Researcher: The target is an endodeoxyribonuclease: MSGLTIDMPLPPSVNNLFTNLKGGGRAKSAVYKAWIEEARWHVMIAWRNAGKPEWPAETPMRLDMRLGIEGRRRDCSNCVKAIEDLLVKNLPVPDDCWNDAGSWQRDETIPGLARVTIAALEQGGSG

The starting binder is a nanobody: QVQLQESGGGLVQAGGSLRLSCAASGNIFSGSVMGWYRQAPGKEREFVAAITSRGASAYADSVKGRFTISRDNAKNTVYLQMNSLKPEDTAVYYCASYGTLYWGQGTQVTVSS

Co-folded model of the target and the binder:
């Protein structure tokens, strides 16, 4: 399988992902929880349309993202993390599958959208 | 006030067609994934189809190739075209906005053999 491409709403800005807790911790904000619910369906629609691919356990995966964030902001890495967490929760991929391969870049031509491509890497002898 | 209103249900012979419509308020419709569920007597509610605001769609395996979901964003309306209907399609069909977790009152579809 060459890859699965998913268009989803961009995660909220970093200022809107978490709420500070009394005592120094944080919890997911209501805005972030709402994004999770909507984005889950974008993932499920794309996955169904790709034929419901499954990847064997311990399959190394590549994850590439185009992020419709306008301007330069520190919150790109938090968007990447939110998307990674969403994908692991909703696709049959190994929990630690993003360790070795991936990229992201801003793409102001798709404001408000995250375009995500995932694919398995070949094991052994492939070179 | 009614947030989602289904229409277009009815009685139809097997092999026939129906088109369901669902009118929604703009705040429920705009930017949200819209879709249809159905529930037959004595059965759990079953996913039928979903469509994103940009038009990507998916279907339950039992209806793929026979049903088509579409949306008209200018009219805040989602449609379900149901062709080649079978008695097992008999159910109450509910329109839903998945991102806002609203659904309608349902419209009955009955397919006679």
């Amino acid at each position: 399988m060459s890859g699965l491409t998913i268009d989803m709403p961009l995660p909220p800005s970093v200022n809107n992902l978490f709420t500070n807790l009394k005592g120094g911790g944080r919890a997911k904000s209501a805005v972030y929880k709402a994004w999770i619910e909507e984005a889950r369906w974008h993932v499920m629609i794309a996955w169904r349309n790709a034929g419901k691919p499954e990847w064997p356990a311990e399959t190394p995966m590549r994850l590439d993202m185009r992020l419709g964030i306008e301007g330069r902001r520190r919150d790109c890495s938090n968007c990447v993390k939110a998307i990674e967490d969403l994908l692991v929760k909703n696709l049959p991929v190994p929990d630690d599958c993003w360790n070795d391969a991936g990229s992201w870049q801003r793409d102001e031509t798709i404001p408000g959208l995250a375009r995500v491509t995932i694919a398995a890497l070949e094991q052994g002898g492939s070179g | 006030q009614v947030q989602l209103q289904e229409s277009g249900g009815g009685l139809v012979q097997a092999g026939g067609s129906l088109r369901l419509s669902c009118a929604a308020s703009g705040n429920i419709f705009s930017g949200s994934v819209m879709g249809w569920y159905r529930q037959a007597p004595g059965k759990e509610r079953e996913f039928v189809a979903a469509i994103t605001s940009r038009g990507a769609s998916a279907y339950a395996d039992s209806v793929k190739g026979r049903f088509t979901i579409s949306r008209d964003n200018a009219k805040n309306t989602v449609y379900l075209q149901m062709n080649s209907l079978k008695p097992e399609d008999t159910a109450v069909y509910y329109c839903a906005s998945y991102g806002t977790l609203y659904w309608g009152q349902g419209t009955q579809v009955t397919v006679s053999s």

Where do they meet?

Modeller: Mostly along a helical face of the target: K33, A34, E37, E38, W41, H42, I45, R48 and N49. Its loop residues K52 and P111 and strand residue L113 complete the site. Numbering is sequential along each chain, without an antibody scheme. The structures are computed, so every binding effect is a prediction rather than a measurement.

Researcher: Binder T52, in CDR2, rests against target H42. What does T52→L do?

Modeller: It is predicted to weaken binding. No reliable pose emerges, though leucine may be too long for the space.

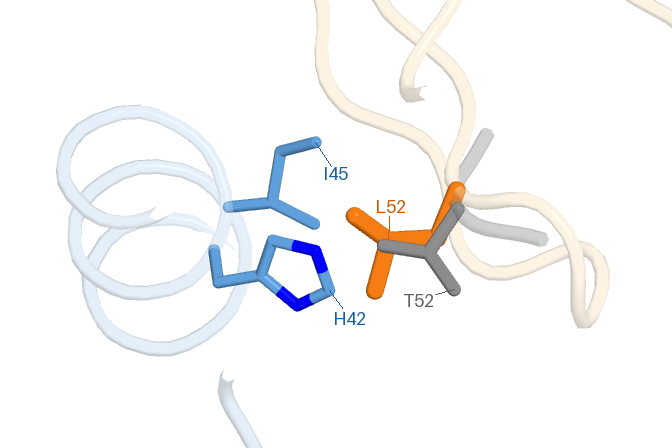
T52→L beside target H42 and I45, with the old side chain gray, the new one orange and target residues blue. Dashes in these pictures mark polar contacts in a single prediction; the text goes by what most predictions agree on, which may be fewer bonds.

Researcher: In CDR3, Y98 lies against target W41. What about Y98→G?

Modeller: This variant is predicted to bind more tightly and becomes the baseline. G98 only grazes target E37 and E38, and binder G99 loses its backbone hydrogen bond to E38. However, framework Y37 now meets target W41, and binder T100 hydrogen-bonds to target E37. Removing the ring may let W41 settle against the framework.

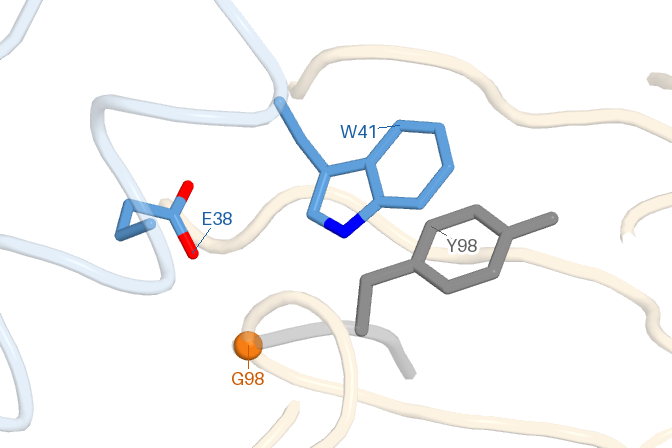
Y98→G with target E38 and W41.

Researcher: V33 in CDR1 contacts target E38 and W41, with a backbone hydrogen bond to E38. How does V33→A fare?

Modeller: It is predicted to strengthen binding and is carried forward. A33 keeps the hydrogen bond and the W41 contact. Binder G99 regains its bond to target E38, while T100 and L101 lose target E37 and A34, respectively. A smaller side chain probably sits more comfortably against the helix.

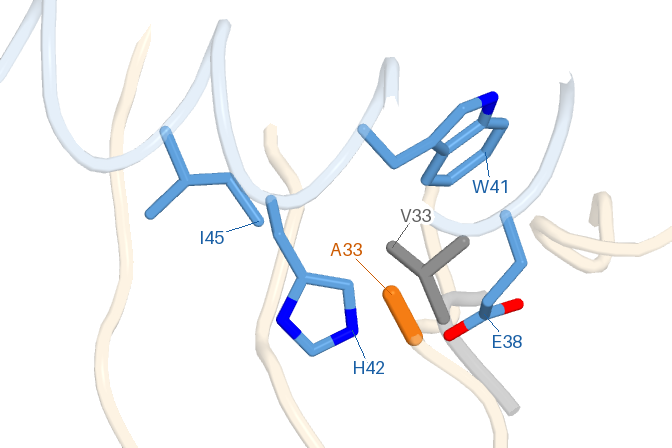
V33→A with target E38, W41, H42 and I45.

Researcher: And A33→F, replacing that alanine against target E38 and W41?

Modeller: The variant is expected to be a much weaker binder and has no dependable pose. With alanine ahead of both valine and phenylalanine, room here seems scarce.

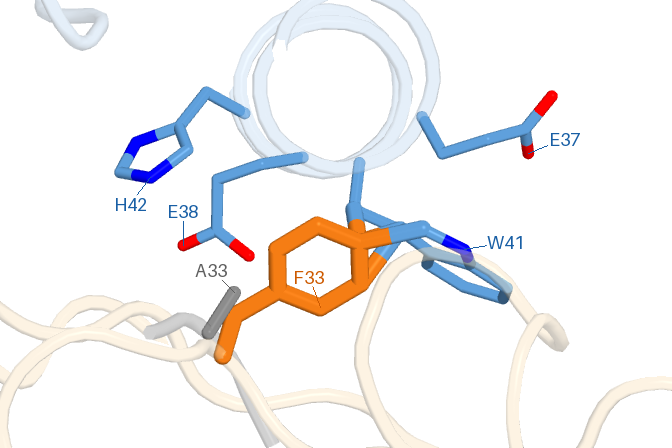
A33→F with target E37, E38, W41 and H42.

Researcher: Binder G31 brushes target E38, A50 contacts target W41 and I45, and A96 also meets W41. What happens with G31→H + A50→M + A96→M?

Modeller: Binding is predicted to weaken sharply, and the pose is uncertain. The methionines could crowd W41, but no single mutation can be blamed.

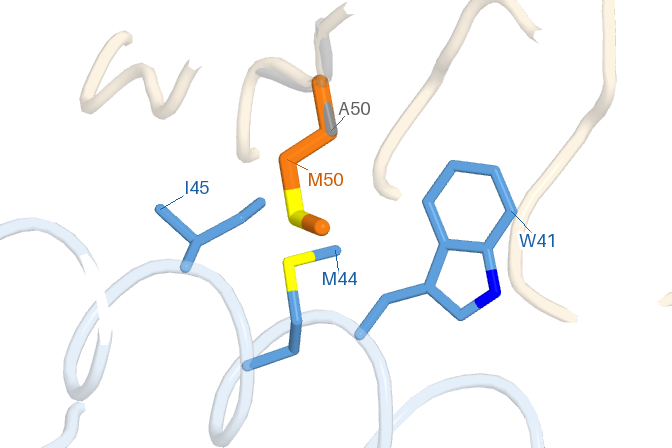
A50→M, overlaid on the earlier pose, with target W41, M44 and I45.

Researcher: Consider S32→H + A50→F + T100→N. Binder S32 skims target E38, A50 sits against target W41 and I45, and T100 has no consistent partner.

Modeller: This combination is predicted to bind far more weakly, without a trustworthy pose. Both variants that enlarge A50 do poorly, suggesting limited space, though neither isolates it.

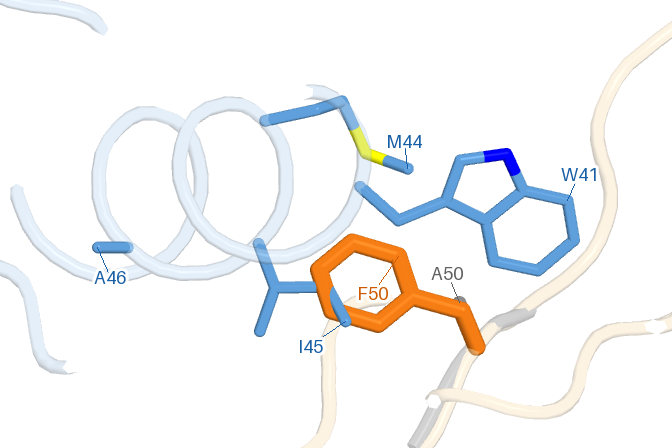
A50→F, overlaid on the earlier pose, with target W41, M44, I45 and A46.

Researcher: What of G31→R + S97→D + G99→P? Binder G31 and S97 lightly touch target E38 and W41, respectively, and G99 has its backbone bond to E38.

Modeller: Together they are predicted to weaken binding greatly. R31 still brushes target E38, D97 has no stable contact, and P99 lies against target E37 and W41. Binder T100 gains a hydrogen bond to E37, while A96 leaves W41. Proline lacks a backbone NH to donate, and aspartate adds negative charge near an acidic patch, so either could contribute.

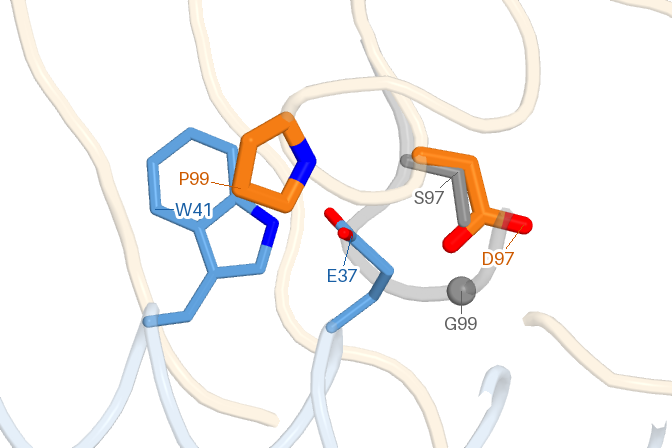
G99→P + S97→D with target E37 and W41, the old binder overlaid on the new pose.

Researcher: Returning to binder T52 against target H42, what does T52→S give?

Modeller: A variant expected to be a weaker binder. Serine only grazes target H42 and I45, suggesting that threonine's methyl group supplies useful packing.

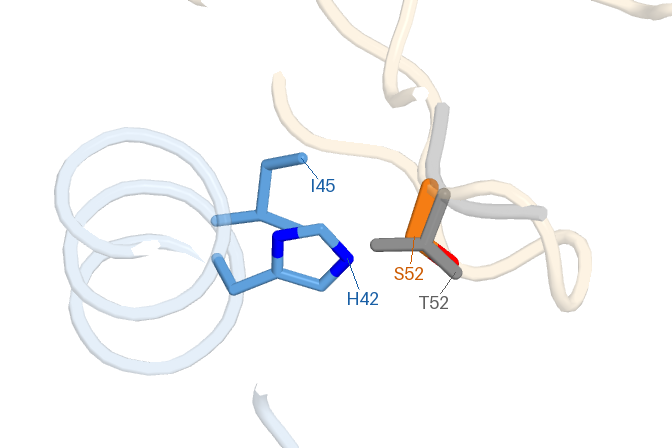
T52→S with target H42 and I45.

Researcher: In the baseline, binder G98 and target E38 share a hydrogen bond between their backbones. How about G98→R?

Modeller: Predicted binding is about the same, so glycine stays. R98 skims target E37 and E38, and the backbone bonds from binder positions 98 and 99 disappear. Binder L101 gains contact with target A34, which, along with arginine's positive charge, may compensate.

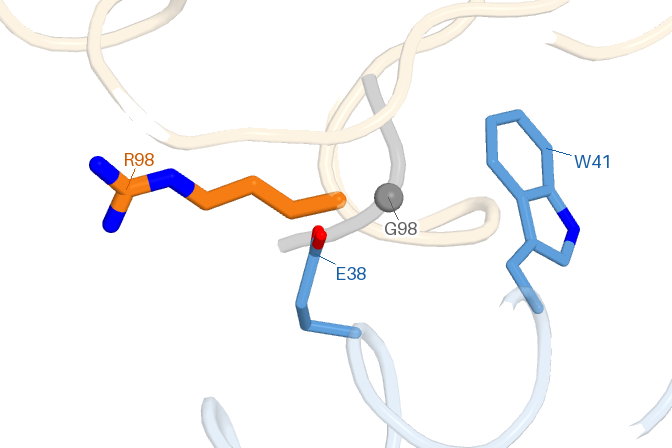
G98→R with target E38 and W41.

Researcher: And G98→L, at that same contact with target E38?

Modeller: It is predicted to bind much more weakly, with no convincing pose. Since arginine is tolerated, size alone is an unlikely cause. A branched, hydrophobic side chain may suit this polar spot poorly.

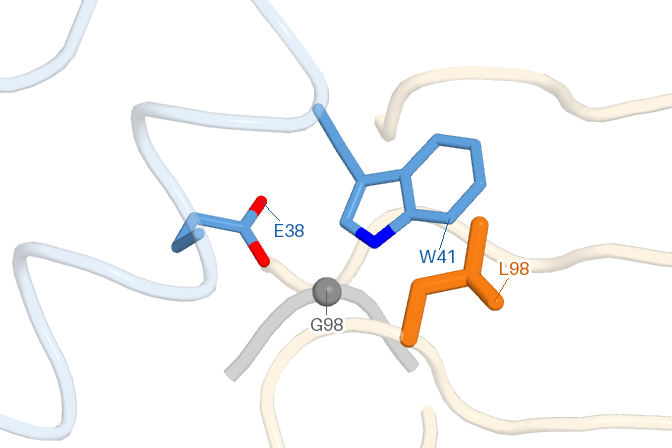
G98→L with target E38 and W41.

Researcher: Y59 in CDR2 just reaches target R48. What does Y59→F change?

Modeller: Predicted binding is essentially unchanged, and the baseline keeps tyrosine. F59 brushes R48 too, so the hydroxyl seems dispensable. Binder T100 and L101 pick up target E37 and A34, while binder A33 loses its packing against target W41.

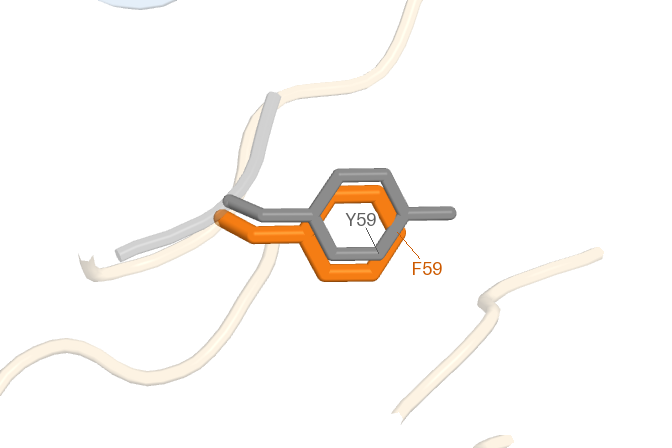
Y59→F, with no target residue near enough to draw.

Researcher: What if G98→E replaces the glycine bonded to target E38?

Modeller: That is predicted to weaken binding. E98 makes only glancing contact with target E37, E38 and W41, and binder G99 loses its bond. Arginine loses that bond too, so repulsion from the target glutamates is the likelier cause.

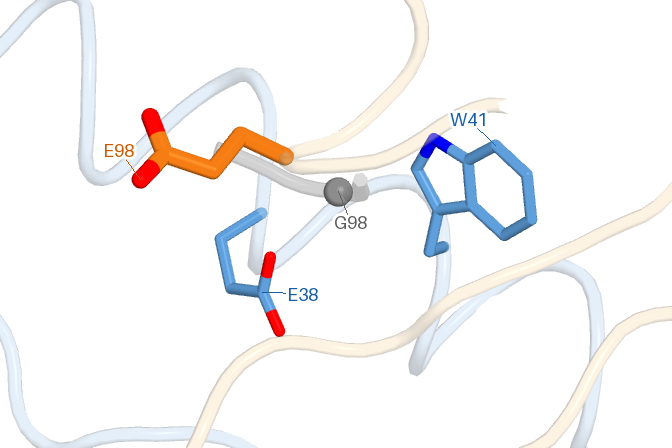
G98→E with target E38 and W41.

Researcher: G35 in CDR1 lightly touches target W41. How does G35→Y do?

Modeller: It is expected to be a far weaker binder. Its placement is unresolved, but a ring here could occupy space that W41 needs.

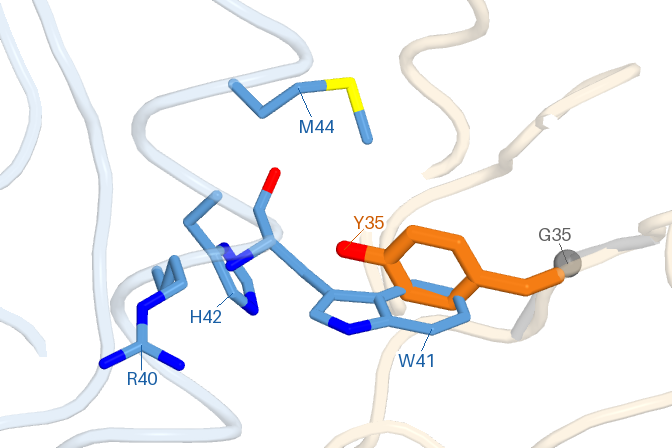
G35→Y, overlaid on the earlier pose, with target R40, W41, H42 and M44.

Researcher: And G98→N, again at the backbone contact with target E38?

Modeller: Predicted binding holds roughly level, and the baseline stands. N98 grazes target E37 and E38, while binder G99 loses its bond. A neutral polar residue appears acceptable, although the contacts don't show what offsets the lost bonds.

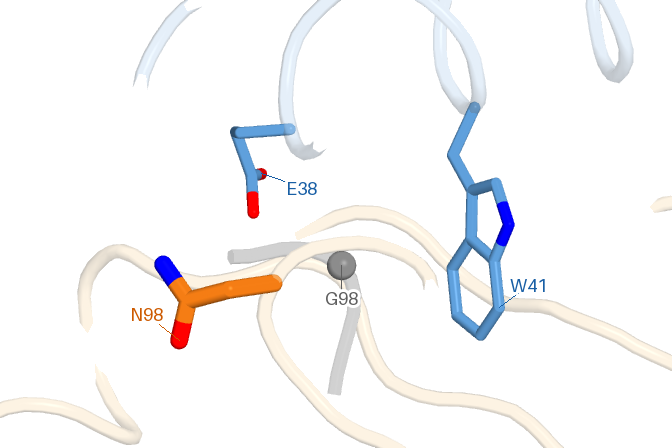
G98→N with target E38 and W41.

Researcher: Binder S32 skims target E38, while S53 and L101 have no consistent partners. What about S32→Y + S53→W + L101→F?

Modeller: This variant is predicted to bind much more tightly and becomes the baseline. Y32 rests against target E38, and F101 covers target K33, A34 and E37. W53 finds no lasting contact. The rings at 32 and 101 plausibly bury more of the helix, including the carbon stems of its charged residues, but no mutation's share is isolated.

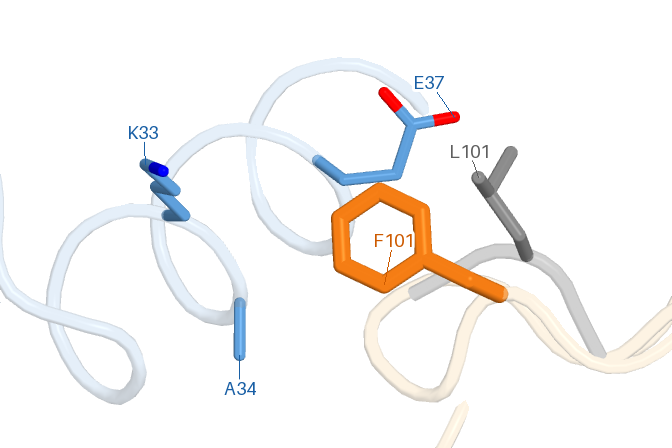
L101→F with target K33, A34 and E37.

Researcher: What does G35→S do, where the binder's glycine brushes target W41?

Modeller: It is predicted to weaken binding severely, leaving no reliable pose. As both serine and tyrosine fare badly, there may be no room for any side chain.

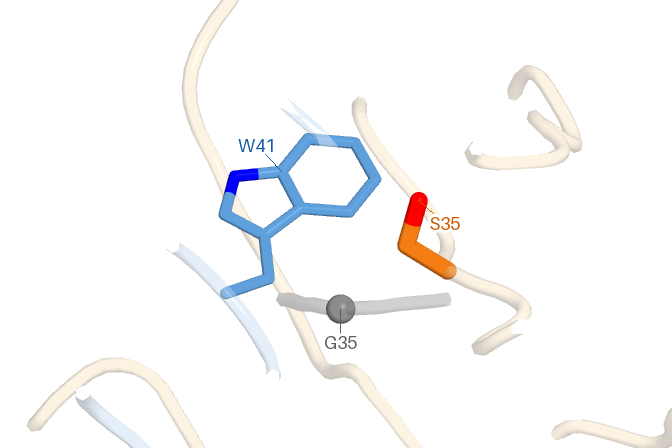
G35→S with target W41.

Researcher: Binder F101 lies across target K33, A34 and E37. How about F101→E?

Modeller: The variant is predicted to bind more weakly. The ring's packing is gone and E101 sits near target E37, so lost burial and charge repulsion probably both matter.

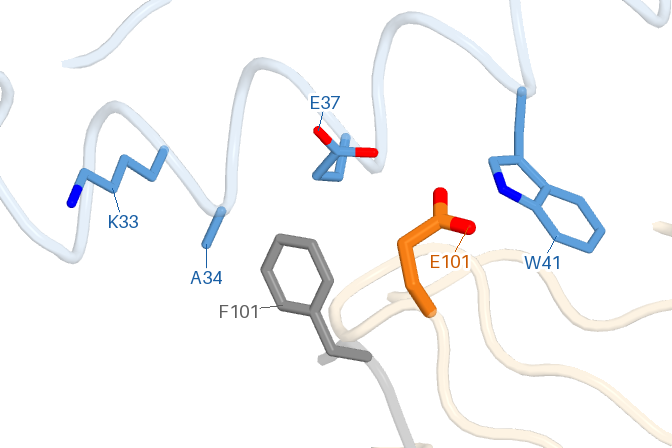
F101→E with target K33, A34, E37 and W41.

Researcher: Binder T52 still contacts target H42. What does T52→S do on this baseline?

Modeller: Here it is expected to give a much weaker binder, with no settled pose. That again suggests the methyl group matters, though the contacts don't explain the larger penalty.

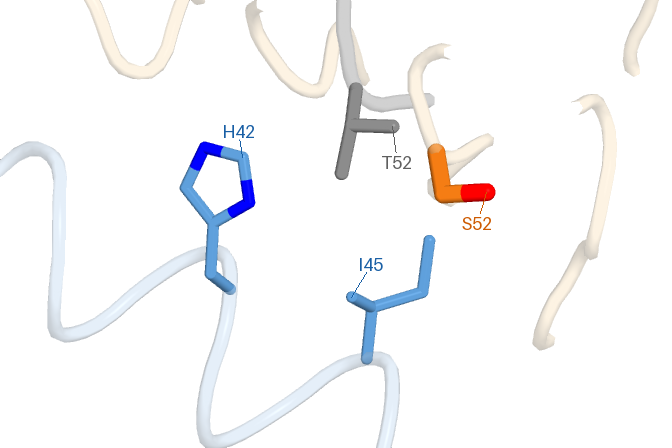
T52→S beside target H42 and I45.

Researcher: Binder S57 and G99 make backbone hydrogen bonds to target N49 and E38, respectively, and S97 grazes target W41. What follows from S57→R + S97→N + G99→N?

Modeller: They are predicted to weaken binding markedly. R57 keeps the N49 bond, but N97 has no steady partner. N99 loses the E38 bond and only brushes target A34, which binder F101 no longer covers. Disturbance of CDR3 seems likely, though the mutations' effects can't be separated.

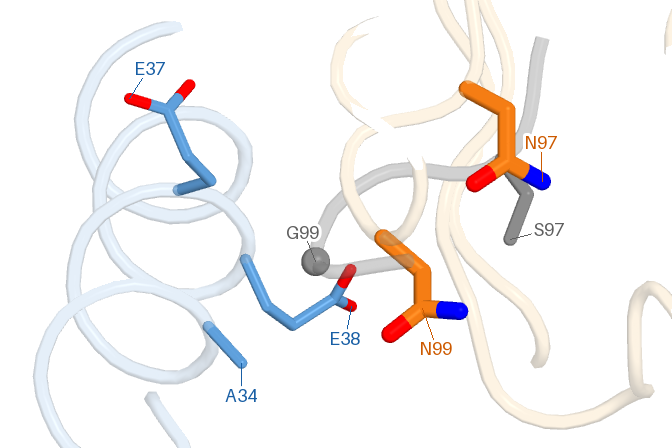
G99→N + S97→N with target A34, E37 and E38.

Researcher: Which design comes out best overall?

Modeller: The one carrying S32→Y + V33→A + S53→W + Y98→G + L101→F. It has a confidently modelled interface and is predicted to bind far more tightly than the start.

Its sequence is: QVQLQESGGGLVQAGGSLRLSCAASGNIFSGYAMGWYRQAPGKEREFVAAITWRGASAYADSVKGRFTISRDNAKNTVYLQMNSLKPEDTAVYYCASGGTFYWGQGTQVTVSS

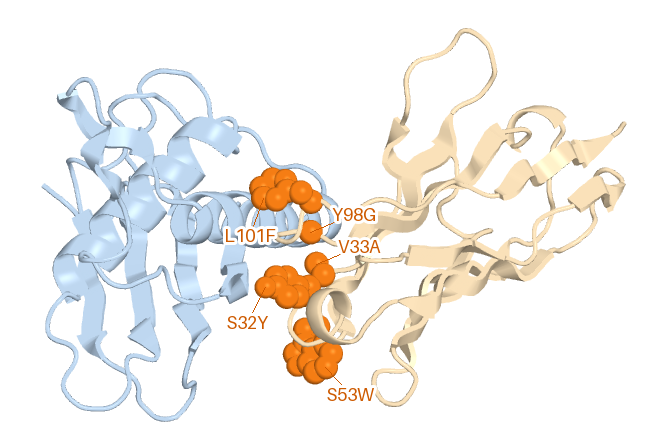
The final complex, with the target pale blue, the binder pale orange and side chains that differ from the start as orange spheres.

Researcher: What does this target want from a binder?

Modeller: The predictions favor room for target W41, with small binder residues A33, G35, A50 and A96 around it and framework Y37 against it. Target E38 takes backbone hydrogen bonds from binder A33 and G99. Aromatic residues at binder 32 and 101 cover that end of the helix, though their benefit appears only jointly with W53.

Further along, threonine at binder 52 suits target H42 better than serine or leucine. Binder A58 meets target I45 and R48, F47 also meets R48, and R54 reaches target L113. The backbone of binder S57 bonds to target N49, and binder D61 forms a salt bridge with target K52.

Binder position 98 does about equally well with glycine, asparagine or arginine, and worse with tyrosine, leucine or glutamate. The predictions also argue against bulk at 33, replacing glycine at 35, and negative charge near target E37 and E38. Enlarging binder A50 or A96 or replacing G99 looks unfavorable too, though that evidence comes only from combined mutations.